# Changing a nanobody at its interface with a Streptomyces YbjN domain protein

The target was a YbjN domain-containing protein from an unclassified Streptomyces, possibly just one domain of it: MATFSDTWRQLLHDYAREKDYRYQVSGDTRLLQFSVDNPGRDSVTLLVADIGEMVHFSMTDSGFIPKDKVPLAVAAVNQYNQEHLLPKAYVYENDSGQSDLHGGWTLPGVLEVTPAQFSEIMDWALSVCLELFDWLHEHYGL

The starting binder was a 113-residue nanobody (VHH): DVQLQASGGGSVQAGGSLRLSCVASQNVSKFVAMGWYRQVPGSQRERVALIMPVSTKYAGSVEGRFTISRDNAKNSIYLQMNNLKPEDSAVYYCRAKGSDAYWGQGTQVTVSS

In silico complex, binder last:
Amino acid sequence: MATFSDTWRQLLHDYAREKDYRYQVSGDTRLLQFSVDNPGRDSVTLLVADIGEMVHFSMTDSGFIPKDKVPLAVAAVNQYNQEHLLPKAYVYENDSGQSDLHGGWTLPGVLEVTPAQFSEIMDWALSVCLELFDWLHEHYGL
Amino acid sequence: DVQLQASGGGSVQAGGSLRLSCVASQNVSKFVAMGWYRQVPGSQRERVALIMPVSTKYAGSVEGRFTISRDNAKNSIYLQMNNLKPEDSAVYYCRAKGSDAYWGQGTQVTVSS
Repeated sequence: MATFSDTWRQLLHDYAREKDYRYQVSGDTRLLQFSVDNPGRDSVTLLVADIGEMVHFSMTDSGFIPKDKVPLAVAAVNQYNQEHLLPKAYVYENDSGQSDLHGGWTLPGVLEVTPAQFSEIMDWALSVCLELFDWLHEHYGL
Repeated sequence: DVQLQASGGGSVQAGGSLRLSCVASQNVSKFVAMGWYRQVPGSQRERVALIMPVSTKYAGSVEGRFTISRDNAKNSIYLQMNNLKPEDSAVYYCRAKGSDAYWGQGTQVTVSS
């Protein structure tokens, strides 16, 4: 029986092809990229990776949070998480000390996921992540 | 490669209704987001309504009066505009977003007092 750990790369590739989304392979990770209208941010990237027995999806934008706004961003994502079940909203700091905004979700790798189920999950997850970024921009200027 | 054709604009008295249509050259279910924007001369385009695979959003000034919808069978999105006000007068544009973003041509909406 093929599990999601075995099938997610092919499912994602087929989804991207069906939708005509820009798709990149980077080692064991996969990336989709989309245009957005946020000031200072002209695209968002969805990164997908197998992390142990889980498949993790994380959407982030192309811009970094100004350092003086990082505490505001942390408070904003916490507010969003209190008001919404999905996605997991968070601020991530890279090794260079730069922070960016993320909307994430994770699925167990042991699942058996059909192409139709995958497409519905993706459509739903993309919508909630884009709503997060729109909300952060609208309410906090982030 | 992607073409968007907006229609349905016109003149109407305040309190009236109009329905805008935007037909895409590909299945509208494939876009990550589609929306309606409007522009008055001398101003930047403002987003009026956004439709995503499972959700919608509206500008505060139109919430409760405008409804965006999608018909996959007709490769179209719509904007139902009710209780129109003179300040809703603008050129309305549809937009579709995937890996790239596309604009339709505008359709004029004019609301008289």

The site on the target combined an acid-rich helical stretch from Asp123 to Glu138, a strand and loop from Gln33 to Asp37, and the segment from Lys19 to Arg22. Numbering runs sequentially along each chain and follows no antibody scheme. All structures and binding outcomes here were computed, and none was tested by experiment.

Each step was made on the best design so far, called the baseline, and compared with it. The starting nanobody could not be placed reliably on the target, so its contacts were unknown.

## Step 1: p.Lys97Leu/p.Gly98Glu

This pair replaced a lysine and a glycine in the binder's CDR3, neither with known partners. It was evaluated for its effect on binding, and the prediction was unfavorable. The variant had no dependable pose either, so contacts could not explain the result, and neither change could be blamed alone.

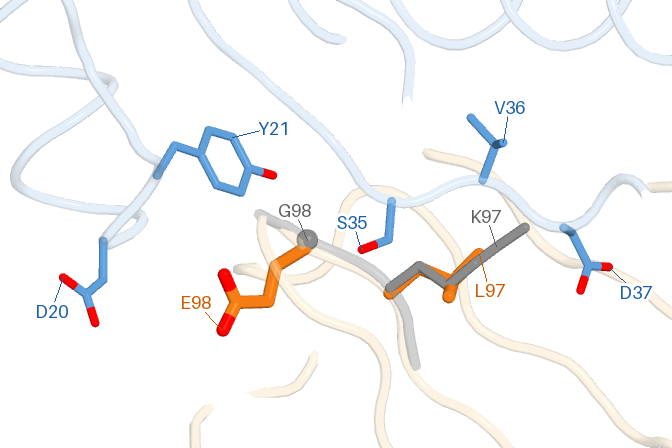
Binder changes p.Lys97Leu/p.Gly98Glu, with old side chains in gray, new ones in orange, and target residues including Ser35, Val36 and Asp37 in blue. The close-ups each come from a single predicted structure, whose polar contacts are dashed; only those that persist from model to model count as bonds in the text.

## Step 2: p.Ser99Asp

CDR3 Ser99, also without assigned contacts, became an aspartate. With this change in place, predicted binding fell. The placement stayed uncertain. A negative charge may have been unwelcome at an acid-rich site, but no modelled contact showed that.

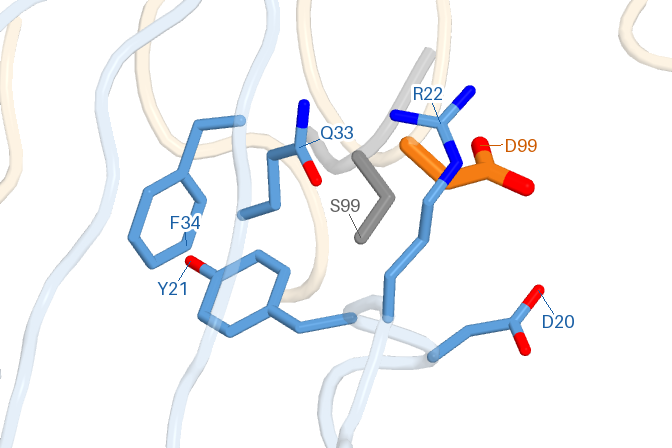
Binder change p.Ser99Asp with target Asp20, Tyr21 and Arg22.

## Step 3: p.Ser99Arg

The same serine was exchanged for a long, positive arginine. In the prediction, this binder ranked alongside the baseline, and the change was not kept.

A defined pose did appear. Arg99 lay against target Asp20 and Arg22, formed a salt bridge with Asp20 and hydrogen-bonded to its backbone, while its own backbone bonded to Arg22. Its charge also sat near that of Arg22, and repulsion may have cancelled the gains.

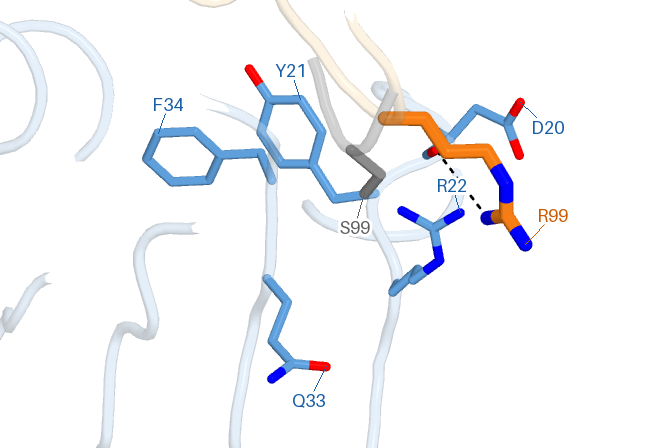
Binder change p.Ser99Arg with target Asp20, Tyr21 and Arg22.

## Step 4: p.Ser99Gly

Here Ser99 lost its side chain altogether. The computed call on binding was unfavorable, and no trustworthy pose emerged. Glycine loosens a loop and offers no side-chain hydrogen bonds, either of which could have mattered.

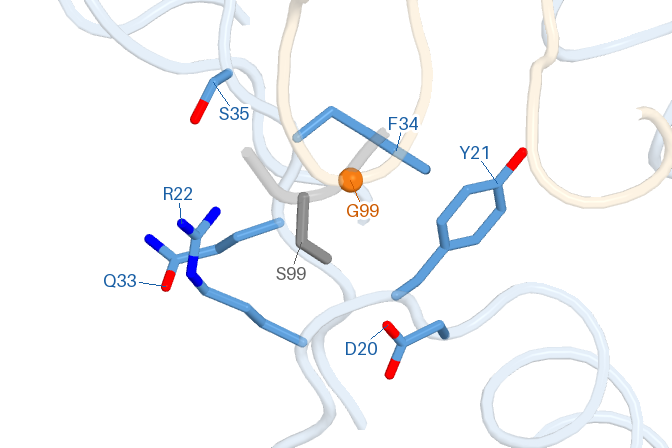
Binder change p.Ser99Gly with target Asp20, Tyr21, Arg22 and Ser35.

## Step 5: p.Val54Gly/p.Lys57Phe

In CDR2, where partners were still unknown, Val54 became glycine and Lys57 became phenylalanine. The binder was predicted to rank below the baseline. Without a reliable placement, there were no contacts to explain why, and the effects of the two changes could not be separated.

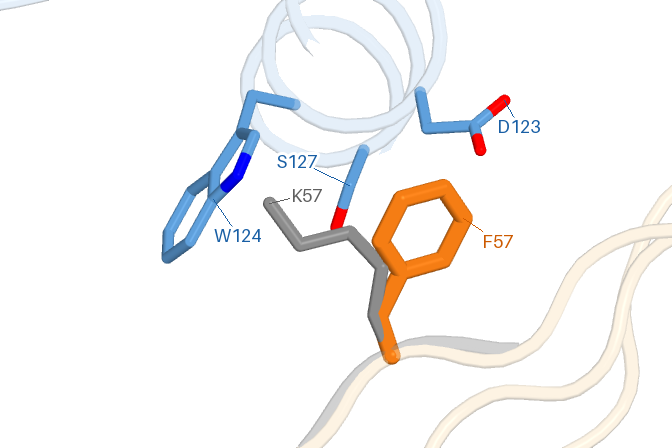
Binder change p.Lys57Phe, with the old binder laid onto the new pose and target Asp123, Trp124 and Ser127 drawn.

## Step 6: p.Val54Asp/p.Lys57Gln

The same CDR2 positions received aspartate and glutamine. With these in place, modelled binding dropped, and the pose remained unresolved. Both this pair and the previous one removed Val54, which hinted at a use for its hydrophobic side chain without isolating it.

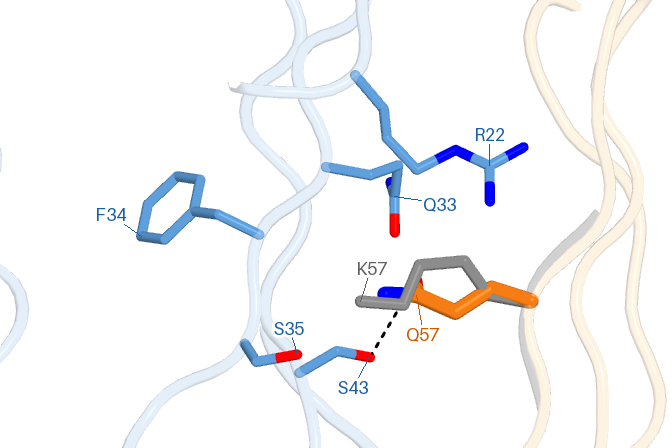
Binder change p.Lys57Gln, with the old binder laid onto the new pose and target Arg22, Gln33, Phe34, Ser35 and Ser43 drawn.

## Step 7: p.Ser99Asn

CDR3 Ser99, still without known partners, became asparagine. The predicted effect on binding was favorable, and this design became the baseline.

Asn99 hydrogen-bonded to the backbone of target Asp20 and Arg22 and rested against Tyr21 and Arg22. Its own backbone bonded to target Arg22 and Ser35. A neutral amide probably suited this spot because it could donate hydrogen bonds, unlike aspartate, reach farther than serine or glycine, and avoid arginine's charge conflict.

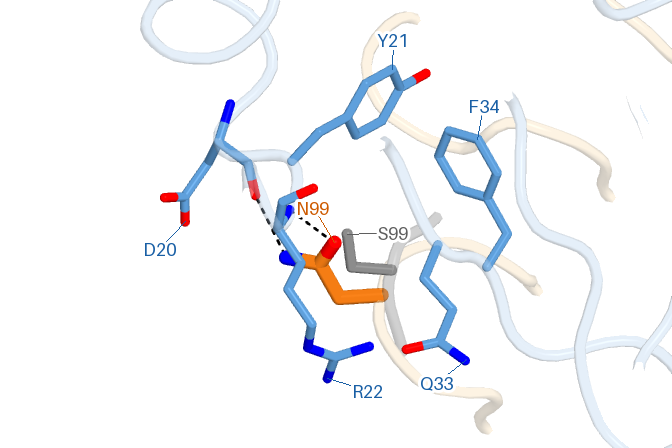
Binder change p.Ser99Asn with target Asp20, Tyr21 and Arg22.

## Step 8: p.Val32Leu

In the new baseline, CDR1 Val32 nestled against a hydrophobic patch of target Phe34, Leu126 and Leu130. With leucine there, the binder was expected to rank below the baseline. It no longer had a clear pose. Leucine is also hydrophobic, so its extra length or different branching was the likely problem.

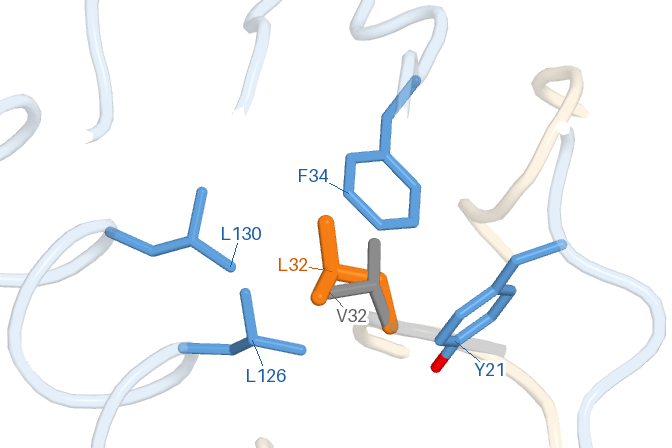
Binder change p.Val32Leu with target Tyr21, Phe34, Leu126 and Leu130.

## Step 9: p.Lys30Arg/p.Gly98Asp

CDR1 Lys30 had leaned on target Lys19, hydrogen-bonded to the Glu18 backbone and used its own backbone to bond to Tyr21. CDR3 Gly98 had shared a backbone-to-backbone hydrogen bond with target Ser35. With arginine and aspartate in their places, predicted binding fell sharply.

The variant could not be placed with confidence. Aspartate may have disturbed the pairing with the target strand, although the arginine could also have been responsible.

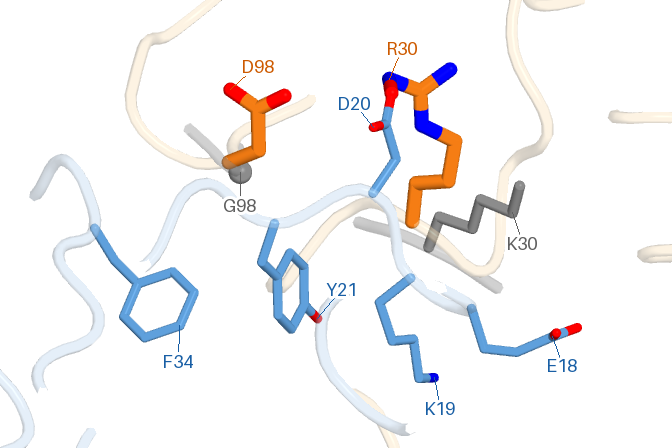
Binder changes p.Lys30Arg/p.Gly98Asp with target Glu18, Lys19, Asp20, Tyr21 and Phe34.

## Step 10: p.Ser29Arg

CDR1 Ser29, whose backbone had hydrogen-bonded to target Lys19, became arginine. The computed verdict on binding was unfavorable, and the pose became uncertain. A bulky positive side chain near a target lysine was a plausible cause.

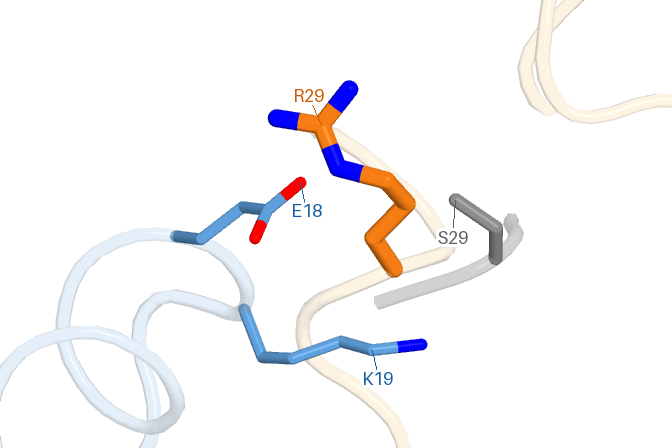
Binder change p.Ser29Arg with target Glu18 and Lys19.

## Step 11: p.Ser29Thr/p.Phe31Pro

This time Ser29 became threonine, while its CDR1 neighbor Phe31, which had only grazed target Tyr21, became proline. The binder was predicted to rank far below the baseline and had no dependable placement. So slight a contact seemed an unlikely source of so large a loss. Proline may have reshaped CDR1, but it was not tested apart from the threonine.

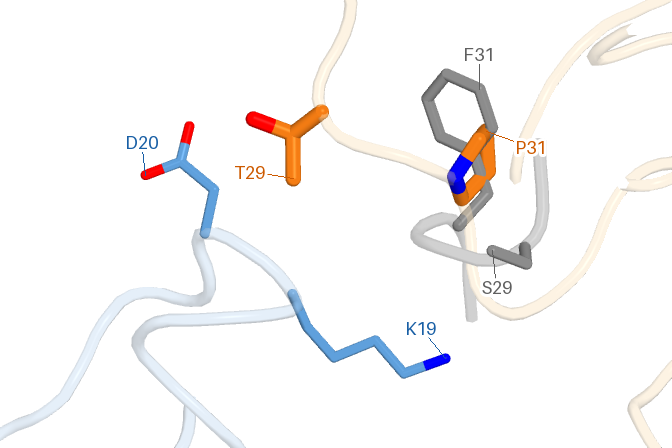
Binder changes p.Ser29Thr/p.Phe31Pro, with the variant laid onto the earlier design's pose and target Lys19 and Asp20 drawn.

## Step 12: p.Pro53Lys

CDR2 Pro53 had sat against target Asp123. With lysine in place, modelled binding fell steeply, and no reliable pose remained. A lysine beside an aspartate might have promised a salt bridge, but proline's compact ring and its restraint on the loop probably mattered more.

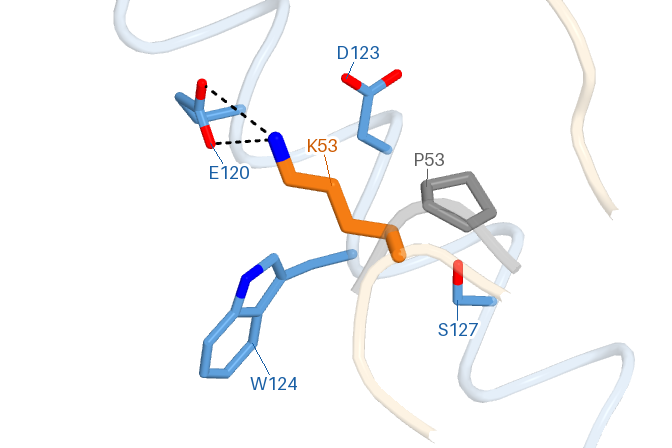
Binder change p.Pro53Lys with target Glu120, Asp123, Trp124 and Ser127.

## Step 13: p.Ser55Lys/p.Lys97Met

CDR2 Ser55 had hydrogen-bonded to target Glu131, and CDR3 Lys97 had formed a salt bridge with target Asp37. They became lysine and methionine. The predicted effect on binding was strongly favorable, and both joined Asn99 in the baseline.

Lys55 stretched along target Ser127, Val128 and Glu131 and made a salt bridge with Glu131. Met97 lay against target Val36 and Asp37. Elsewhere, binder Met52 traded contact with target Glu131 for Leu130, and binder Lys57 settled against target Asp134. Charge pairing on the helix and nonpolar contact at Val36 may both have helped, but neither change could be credited alone.

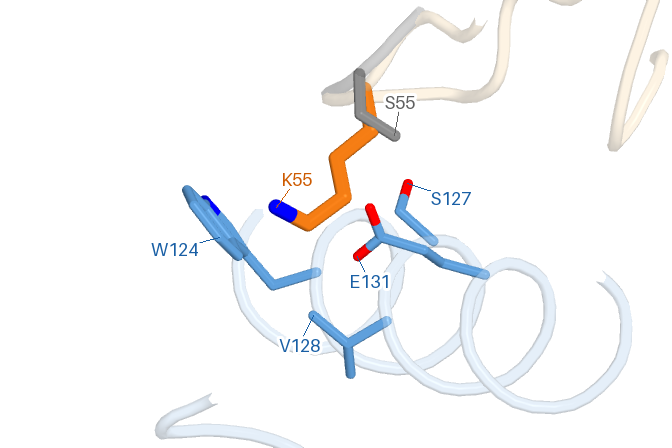
Binder change p.Ser55Lys with target Trp124, Ser127, Val128 and Glu131.

## Step 14: p.Gly98Arg

Gly98, the CDR3 residue paired with the backbone of target Ser35, became arginine. In the prediction, the binder ranked below the baseline.

Arg98 kept the backbone bond, added a salt bridge with target Asp20 and touched Tyr21, while binder Arg95 gained contact with target Asp37. These gains did not explain the loss. Every variant that replaced Gly98 fared worse, so the loop may have needed glycine's conformational freedom, though only this step tested the position alone.

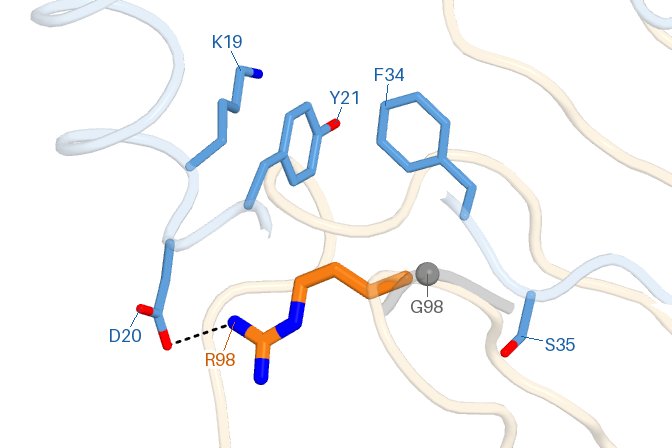
Binder change p.Gly98Arg with target Asp20, Tyr21 and Ser35.

## Step 15: p.Lys57Pro

CDR2 Lys57 had rested on target Asp134 and formed salt bridges with Asp134 and Glu138. With proline in place, predicted binding rose, and the change was carried forward.

Pro57 only brushed Asp134, but binder Arg47, Leu50 and Met52 gained contact with target Glu138, Asp134 and Glu131, respectively. Target Asp37 lost its hydrogen bond with binder Tyr37 and its contact with binder Met97. Proline may have stiffened CDR2 or let its neighbors sit closer to the helix, outweighing the lost salt bridges.

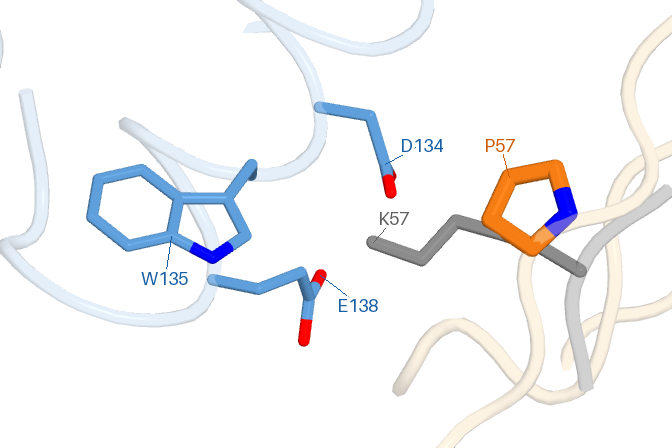
Binder change p.Lys57Pro with target Asp134, Trp135 and Glu138.

## Step 16: p.Leu50Glu

CDR2 Leu50, now lying against target Asp134, became glutamate. The computed call on binding was unfavorable.

Glu50 brought a negative charge close to Asp134, making repulsion the likely cause. Binder Arg95 also lost its contact and salt bridge with target Asp37, and binder Lys55 no longer lay against target Glu131. New interactions of binder Tyr37 with target Asn38, and of binder Arg47 with target Asp134 and Glu138, apparently did not compensate.

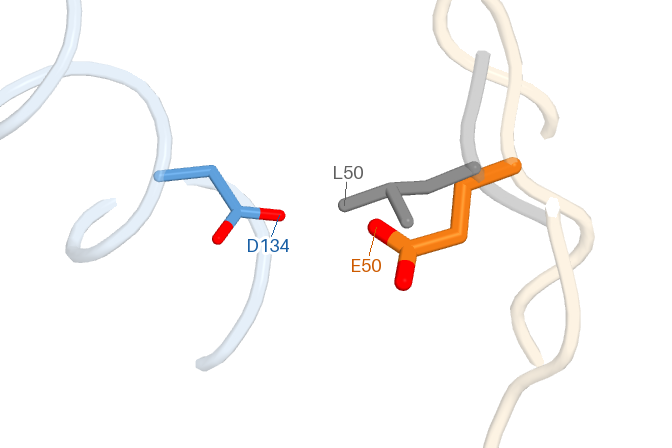
Binder change p.Leu50Glu with target Asp134.

## Step 17: p.Asp100Pro

CDR3 Asp100 had formed a salt bridge with target Arg22. With proline there, the binder was predicted to rank far below the baseline, and its placement became unreliable. The change removed a charge partner and constrained the backbone right beside Asn99, and either effect could have caused the loss.

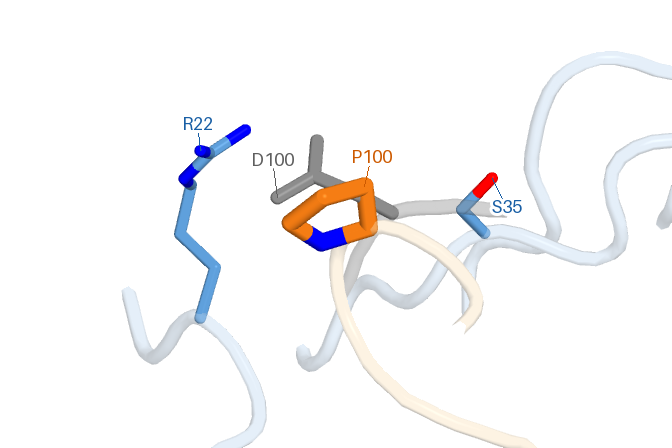
Binder change p.Asp100Pro with target Arg22 and Ser35.

## The resulting design

The best design came from step 15 and carried p.Ser55Lys/p.Lys57Pro/p.Lys97Met/p.Ser99Asn. It ranked far above the start in predicted binding and had a confidently modelled interface.

Its sequence was: DVQLQASGGGSVQAGGSLRLSCVASQNVSKFVAMGWYRQVPGSQRERVALIMPVKTPYAGSVEGRFTISRDNAKNSIYLQMNNLKPEDSAVYYCRAMGNDAYWGQGTQVTVSS

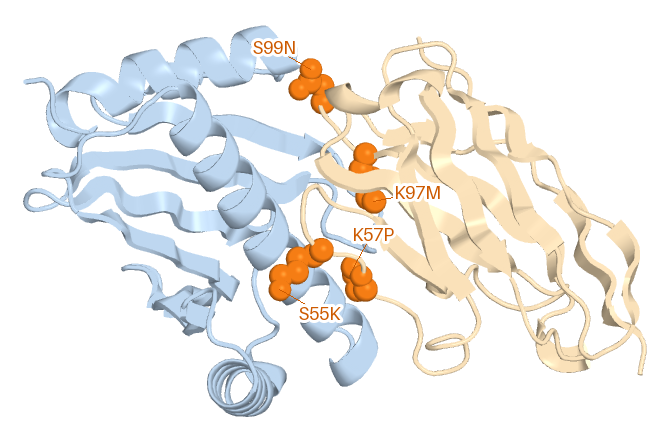
The whole final complex, with the target in pale blue, the binder in pale orange and the side chains that differ from the start as orange spheres.

## What this target wanted from a binder

Along the target's strand and loops, the predictions favored backbone hydrogen bonding by CDR3, with glycine at binder position 98 opposite target Ser35 and a neutral amide at 99 reaching target Asp20 and Arg22. Binder Arg95 and Asp100 flanked these with salt bridges to target Asp37 and Arg22, respectively. Binder Met97 offered a nonpolar side chain to target Val36, though it was tested only together with Lys55.

On the helix, the predictions favored close fit and complementary charge. Compact binder Val32 met the patch of target Phe34, Leu126 and Leu130, and nonpolar binder Leu50, Met52, Pro53 and Val54 lined the helix from Asp123 to Asp134. Binder Lys55 and framework Arg47 paired with target Glu131 and Asp134, while proline was preferred to a salt-bridging lysine at binder position 57.

The predictions argued against acids at binder positions 50 and 99, glycine at 99, leucine at 32, arginine at 29 or 98, lysine at 53 and proline at 100. Proline at 31 and the loss of Val54 were also suspect, though seen only in paired changes. An added salt bridge was not enough by itself to improve predicted binding, and loop shape and fit appeared to matter at least as much.